Scientist: How does a nanobody grip a largely greasy helical surface bordered by polar and acidic groups? The target is a DNA-binding protein from the Telluria group.

Target sequence: MNANTDSNTITTLAKLVDCFDEEGFAKLAGVKLSTLDAWRKRGKGPEYVLLGCNYLYPIAGVQRHLSGLVRARSSSGPKRVLL

Starting nanobody, numbered sequentially rather than by an antibody scheme: QVQLQESGGGLVEAGGSLRLSCLGSGLSSNYILVGWFRQAPGKEREFVASIKIRSGETNYADSVKGRFTISRDNAKNTVYLQMSSLKPEDTAVYYCAGVDYLNGYVWGQGTQVTVSS

Modelled complex:
Amino acid sequence: MNANTDSNTITTLAKLVDCFDEEGFAKLAGVKLSTLDAWRKRGKGPEYVLLGCNYLYPIAGVQRHLSGLVRARSSSGPKRVLL
Amino acid sequence: QVQLQESGGGLVEAGGSLRLSCLGSGLSSNYILVGWFRQAPGKEREFVASIKIRSGETNYADSVKGRFTISRDNAKNTVYLQMSSLKPEDTAVYYCAGVDYLNGYVWGQGTQVTVSS
């Protein structure tokens, strides 16, 4: 492991392979890294991969996860989905 | 074991060209992406260029677009950075970096590029 690597270069590499790194996803979700660790242990949150010692969150997996969280709004009559 | 080794650095006059090589055991089969970063004295390490190994898709920093070309030779497990129209501000240590499917982030030791005015 290269001791000269900073967080910006790691985040850049993650983005180049179409993933959030752990820090990037934590910022998106508004949670601490410890919360992400708890989610992974409980089977919650979006899909992730472990590459070496690094958790990465594929953007497509995050998108699928968000799609499953979409909440229908019900106030009167049938719901409308804008395409 | 996954290791990256840079070569091809050296001293070159402004306006000149230089080709860097990055060799990795299993590079063509085990890497998702390989790229180059550079670090000038007193500056942060910055992204230069990358190539996705399977697709050949490339990315470049704005500062090098049109002057640098990244390419791969999968048979040789090697990625190249062709640098042209070199400027003194391109002077830096150039690091090869990769994202390996199993080992995560992998780095080389760096090769010095010095562009004299």
């Amino acid at each position: 492991m290269n001791a000269n690597t900073d967080s910006n270069t790691i985040t850049t590499l993650a983005k180049l392979v179409d993933c959030f790194d752990e820090e990037g996803f934590a910022k998106l979700a508004g949670v601490k890294l410890s919360t992400l660790d708890a989610w992974r242990k409980r089977g919650k949150g979006p899909e992730y991969v472990l590459l070496g010692c690094n958790y990465l969150y594929p953007i497509a997996g995050v998108q699928r996860h968000l799609s499953g969280l979409v909440r229908a709004r019900s106030s009167s009559g049938p719901k409308r989905v804008l395409l | 074991q996954v290791q990256l080794q840079e070569s091809g650095g050296g001293l070159v006059e402004a306006g000149g060209s230089l080709r860097l090589s990055c060799l990795g055991s299993g590079l063509s089969s085990n890497y998702i992406l390989v790229g180059w970063f550079r670090q000038a004295p007193g500056k942060e390490r910055e992204f230069v260029a990358s190539i996705k190994i399977r697709s050949g898709e490339t990315n470049y920093a704005d500062s090098v677009k049109g002057r640098f070309t990244i390419s791969r030779d999968n048979a040789k497990n090697t990625v190249y950075l062709q640098m042209s129209s070199l400027k003194p501000e391109d002077t830096a240590v150039y690091y090869c970096a990769g994202v390996d499917y199993l080992n995560g982030y992998v780095w080389g030791q760096g090769t010095q590029v010095t562009v004299s005015s």

Colleague: All structures and binding effects here are computed, not measured. Initially, binder L33, F37, F47, V99, Y105 and W107 cover a surface centred on target L13, L16 and V17. Binder K52 forms a salt bridge with target D18.

Scientist: How does N103->P compare with the starting design, our reference, in predicted affinity?

Colleague: It falls short. N103, in CDR3, only brushes target L51 and G52, yet the variant has no reliable pose. Proline may restrict the loop's backbone unfavorably.

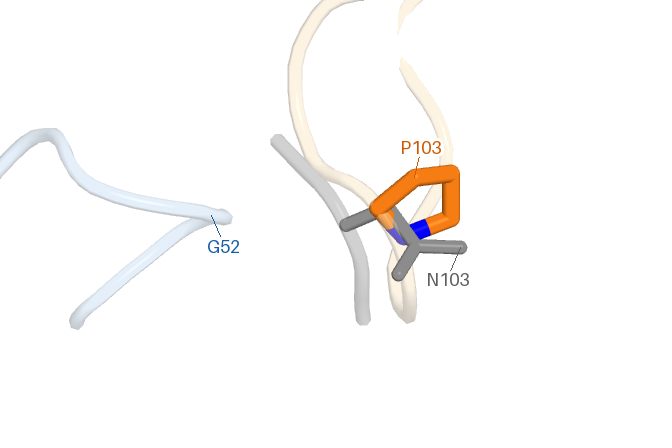
N103->P beside target G52, with the old side chain gray, the new one orange and target residues blue. The close-ups each come from a single predicted structure, whose polar contacts are dashed; only those that persist from model to model count as bonds in the text.

Scientist: Would you expect Y105->W to loosen the hold?

Colleague: Yes, greatly, by prediction. The CDR3 tyrosine rests against target I10, L13 and N54, whereas the tryptophan variant cannot be placed with confidence. The larger ring may fit poorly.

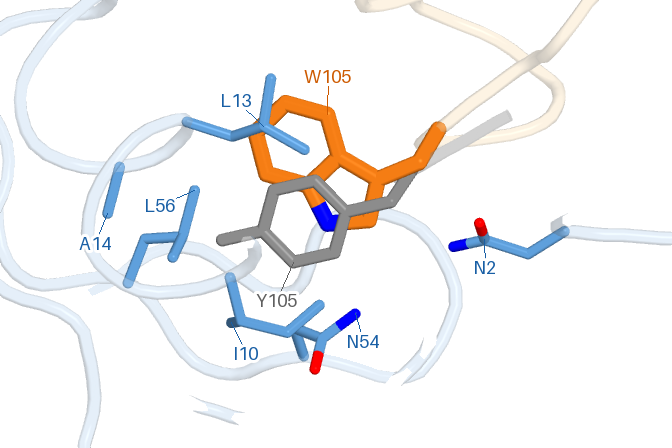
Y105->W with target I10, L13, A14, N54 and L56.

Scientist: Do V99->I and L102->R together bring stronger binding?

Colleague: Yes, stronger binding is predicted, and this becomes the reference. In CDR3, I99 still meets target L13 and V17, and R102 keeps the backbone hydrogen bond to target G52. Binder Y105 gains a hydrogen bond involving backbone with target N54, while binder R45 and A97 lose contact with target T9 and L13, respectively. Isoleucine's extra carbon may fill the greasy patch better, but neither substitution is tested alone.

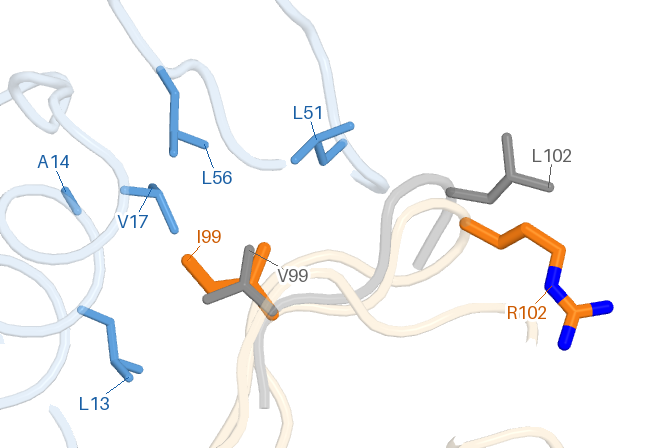
V99->I and L102->R with target L13, A14, V17, L51 and L56.

Scientist: Categorise I32->M: affinity-enhancing, reducing or neutral.

Colleague: Affinity-reducing, in the model. I32, in CDR1, grazes target V17 and L51. Methionine sits more firmly on V17, but binder Y105 loses its hydrogen bond to target N54, which may outweigh that gain.

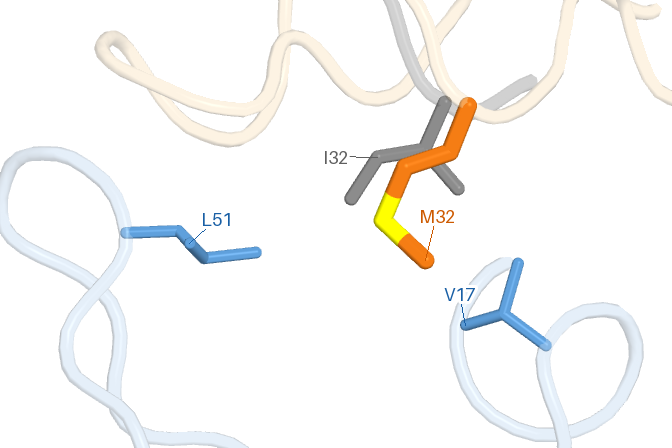
I32->M with target V17 and L51.

Scientist: How does Y105->Q compare with the reference?

Colleague: Its predicted affinity falls far short, and no dependable pose emerges. Glutamine can form hydrogen bonds, but presumably cannot replace the broad ring lying against target I10, L13 and N54.

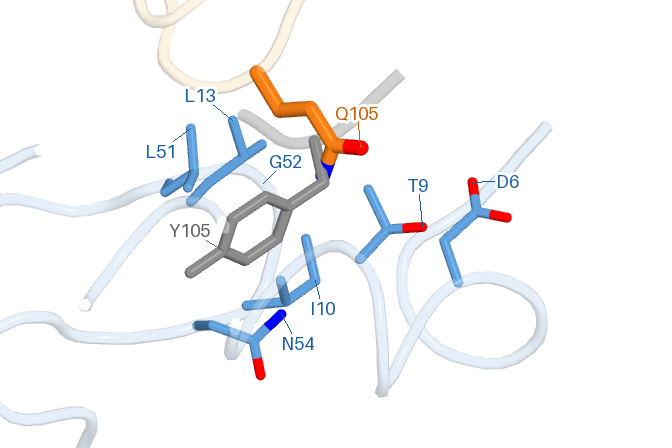
Y105->Q with target I10, L13 and N54 among its neighbours.

Scientist: Would N59->K with Y105->G loosen the hold?

Colleague: Yes, the predicted hold is much looser, and the pose is uncertain. Lysine puts a charge where CDR2's N59 touches target L16, and glycine removes the ring from target I10 and L13. Ring loss is a plausible cause, though the effects aren't separated.

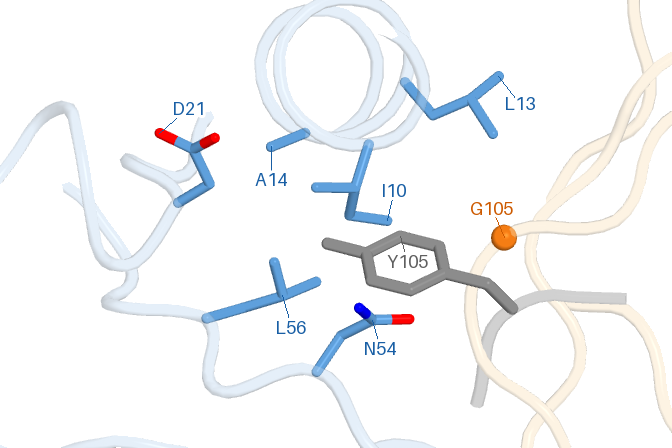
Y105->G with target I10, L13, N54 and L56.

Scientist: Do N103->V and Y105->V bring stronger binding?

Colleague: No, predicted binding weakens. V105 keeps only target L13 of the tyrosine's partners, and V103 skims just G52, where asparagine also skimmed L51 and N54. The pose shifts: binder I99 reaches target L51 and binder W107 reaches T9, but R102 loses its backbone bond to G52. Valine is probably too small to stand in for the ring, though either substitution could contribute.

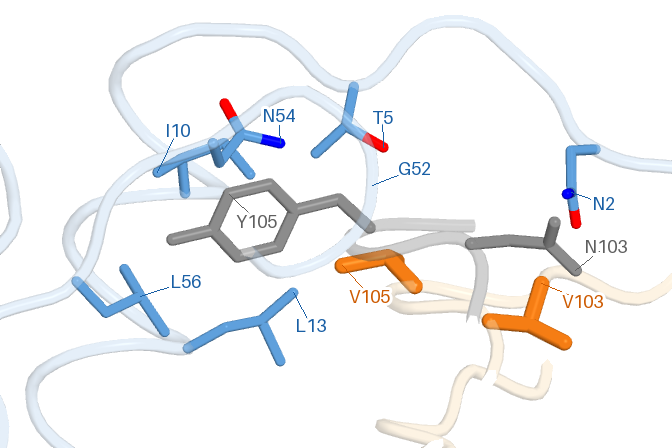
Y105->V and N103->V with target I10, L13, G52 and N54.

Scientist: How would you categorise I32->Q with A97->I?

Colleague: As affinity-reducing, by prediction. Q32 loses isoleucine's light touch on target V17 and L51, while I97, at the base of CDR3, presses on L13, which alanine only grazed. The binder shifts, losing contacts from L33 to target V17, I99 to L13 and R102 to G52. Its Y101 reaches target V17, and its E44 bonds to N8 but nears the like-charged D6. Added bulk at 97 might displace the binder, but that isn't isolated.

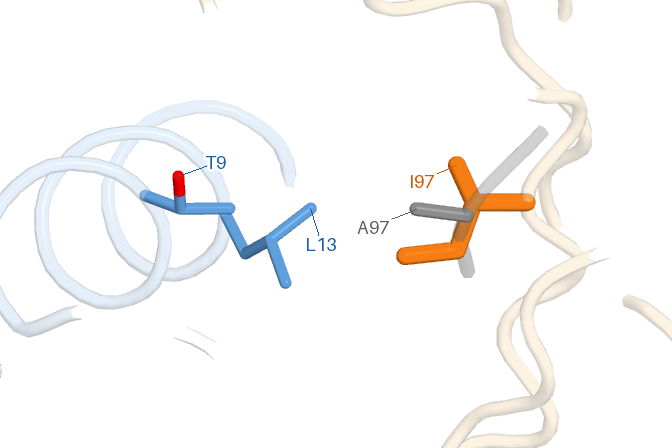
A97->I with target T9 and L13.

Scientist: How does D100->S compare in affinity?

Colleague: It is predicted to outperform the reference and replaces it, keeping I99 and R102. Either residue at this CDR3 position only brushes target L51, but framework W107 gains contact with target T9 and L13. Shedding a charge near a greasy surface may help, though the local contacts don't explain the gain.

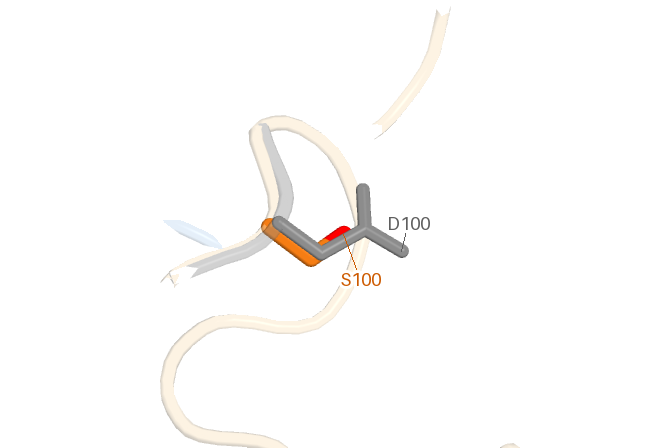
D100->S, with no target residue close enough to be drawn.

Scientist: Would you expect I99->K to loosen the hold?

Colleague: Yes, sharply, in the prediction, and no trustworthy pose remains. Isoleucine lies against target L13 and V17. Lysine would probably have to bury its charge there without a partner.

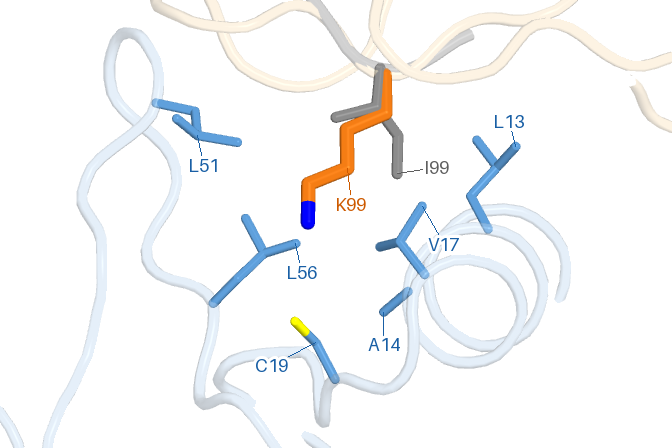
I99->K, laid onto the earlier design's pose, with target L13, A14, V17 and L51.

Scientist: Do V34->M and K52->R bring stronger binding?

Colleague: Yes, stronger binding is predicted, and both join the reference. Position 34, in CDR1, has no consistent target contact either way. In CDR2, K52 has only glancing contact with target L16 and D18 by now. Arginine forms a salt bridge with D18, hydrogen-bonds to L16's backbone and lies against V17. Its broad guanidinium group seems the likelier cause, though methionine could act indirectly.

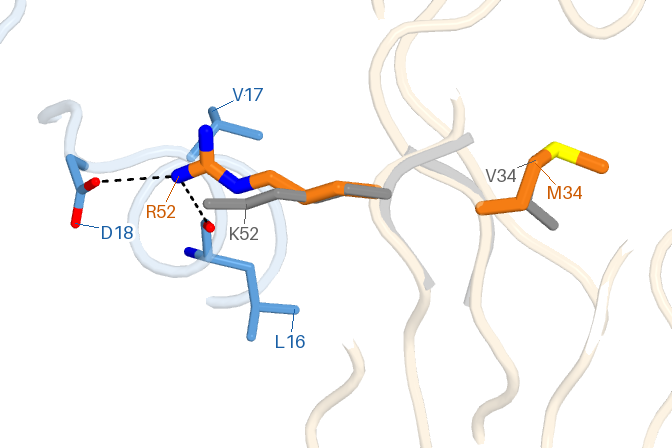
K52->R and V34->M with target L16, V17 and D18.

Scientist: Categorise L33->I with R102->W.

Colleague: Strongly affinity-reducing, as modelled. CDR1's residue 33 still meets target L16 and V17, and W102 retains the backbone bond to G52. Binder A97 loses the contact it now has with target L13, while W107 gains T5. These small changes don't explain so large a drop.

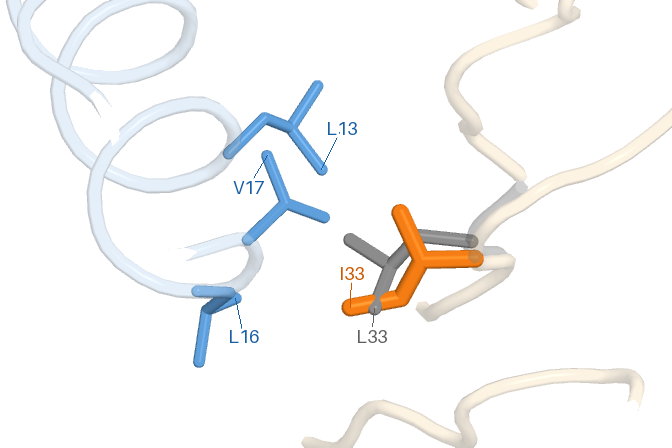
L33->I with target L13, L16 and V17.

Scientist: How does S50->T compare with the reference?

Colleague: It falls short in predicted affinity. Serine, in CDR2, just grazes target L16, and threonine makes fuller contact. The added methyl may crowd that spot, so more contact need not mean a better fit.

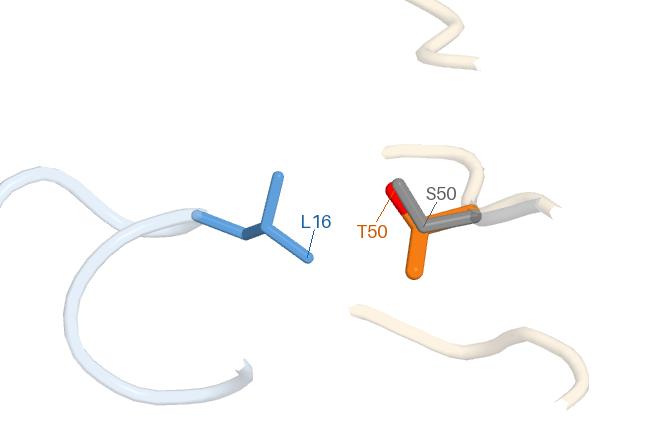
S50->T with target L16.

Scientist: Would Y105->W loosen the hold of the current reference?

Colleague: Yes, a much looser hold is predicted. Tryptophan keeps the tyrosine's partners, now target I10, L13, N54 and L56, and adds A14, but the hydrogen bond to N54 disappears. Binder A97 also leaves target L13, while W107 bonds to T5. The bigger ring may disturb how the loop sits.

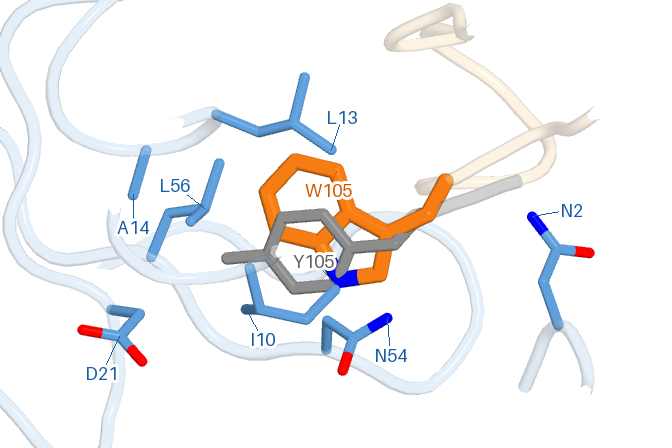
Y105->W with target I10, L13, A14, N54 and L56.

Scientist: Does R102->Y bring stronger binding?

Colleague: No, predicted binding about matches the reference, so arginine stays. The bond to target G52 persists, and framework R45 gains contact and a hydrogen bond with target N4. Position 102 binds through its backbone, which may explain why different side chains can serve.

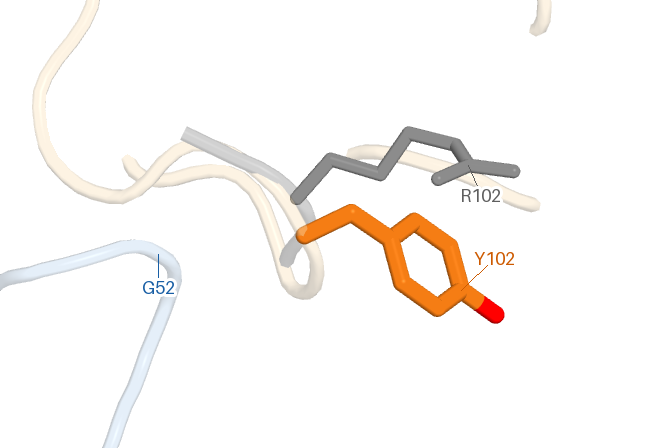
R102->Y with target G52.

Scientist: Which category fits G98->E?

Colleague: Strongly affinity-reducing, by prediction. This CDR3 glycine lies lightly against target L13, while glutamate finds no stable partner. Binder I32 gains target V17, but A97 loses L13, and the hydrogen bonds from binder G104 to target L51 and Y105 to N54 vanish. A charged side chain here probably distorts the loop.

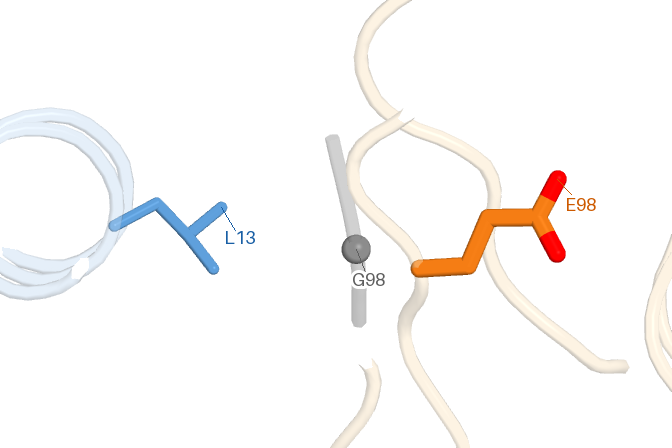
G98->E with target L13.

Scientist: How does S50->Y with S100->L compare in affinity?

Colleague: It is predicted to fall far short, with no settled pose. The serines only skim target L16 and L51, respectively. Crowding at 50 would fit the threonine result, but leucine's share is unknown.

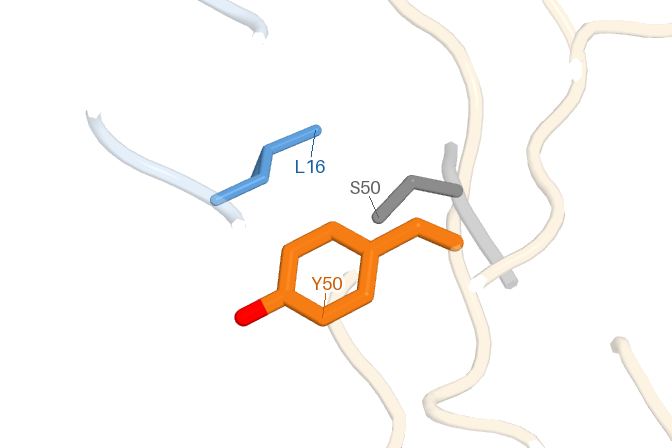
S50->Y with target L16.

Scientist: Which design is best overall?

Colleague: The one carrying V34->M, K52->R, V99->I, D100->S and L102->R. It is predicted to bind far better than the start, with moderate confidence in its interface.

Final sequence: QVQLQESGGGLVEAGGSLRLSCLGSGLSSNYILMGWFRQAPGKEREFVASIRIRSGETNYADSVKGRFTISRDNAKNTVYLQMSSLKPEDTAVYYCAGISYRNGYVWGQGTQVTVSS

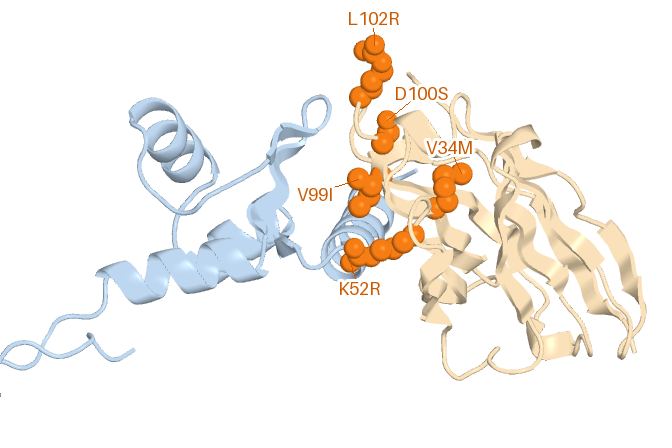
The final complex, with the target pale blue, the binder pale orange and side chains that differ from the start as orange spheres.

Scientist: So what does this target want from a binder?

Colleague: The predictions favor closely fitted nonpolar cover for its helical surface: binder L33 and I99 around target L13, L16 and V17, with framework F37 and F47 spanning T9, T12, L13 and L16. Tyrosine at binder 105, against target I10, L13, N54 and L56, outdoes every replacement tried, larger or smaller.

At the edges, they favor arginine at binder 52 facing target D18, and a CDR3 shape that lets binder 102 and 104 pair with the backbone of target G52 and L51. Serine suits binder 50 and 100, and glycine suits 98. They disfavor charge at 98, 99 or 100, proline at 103, methionine at 32 and extra bulk at 50, even where a substitution adds contact.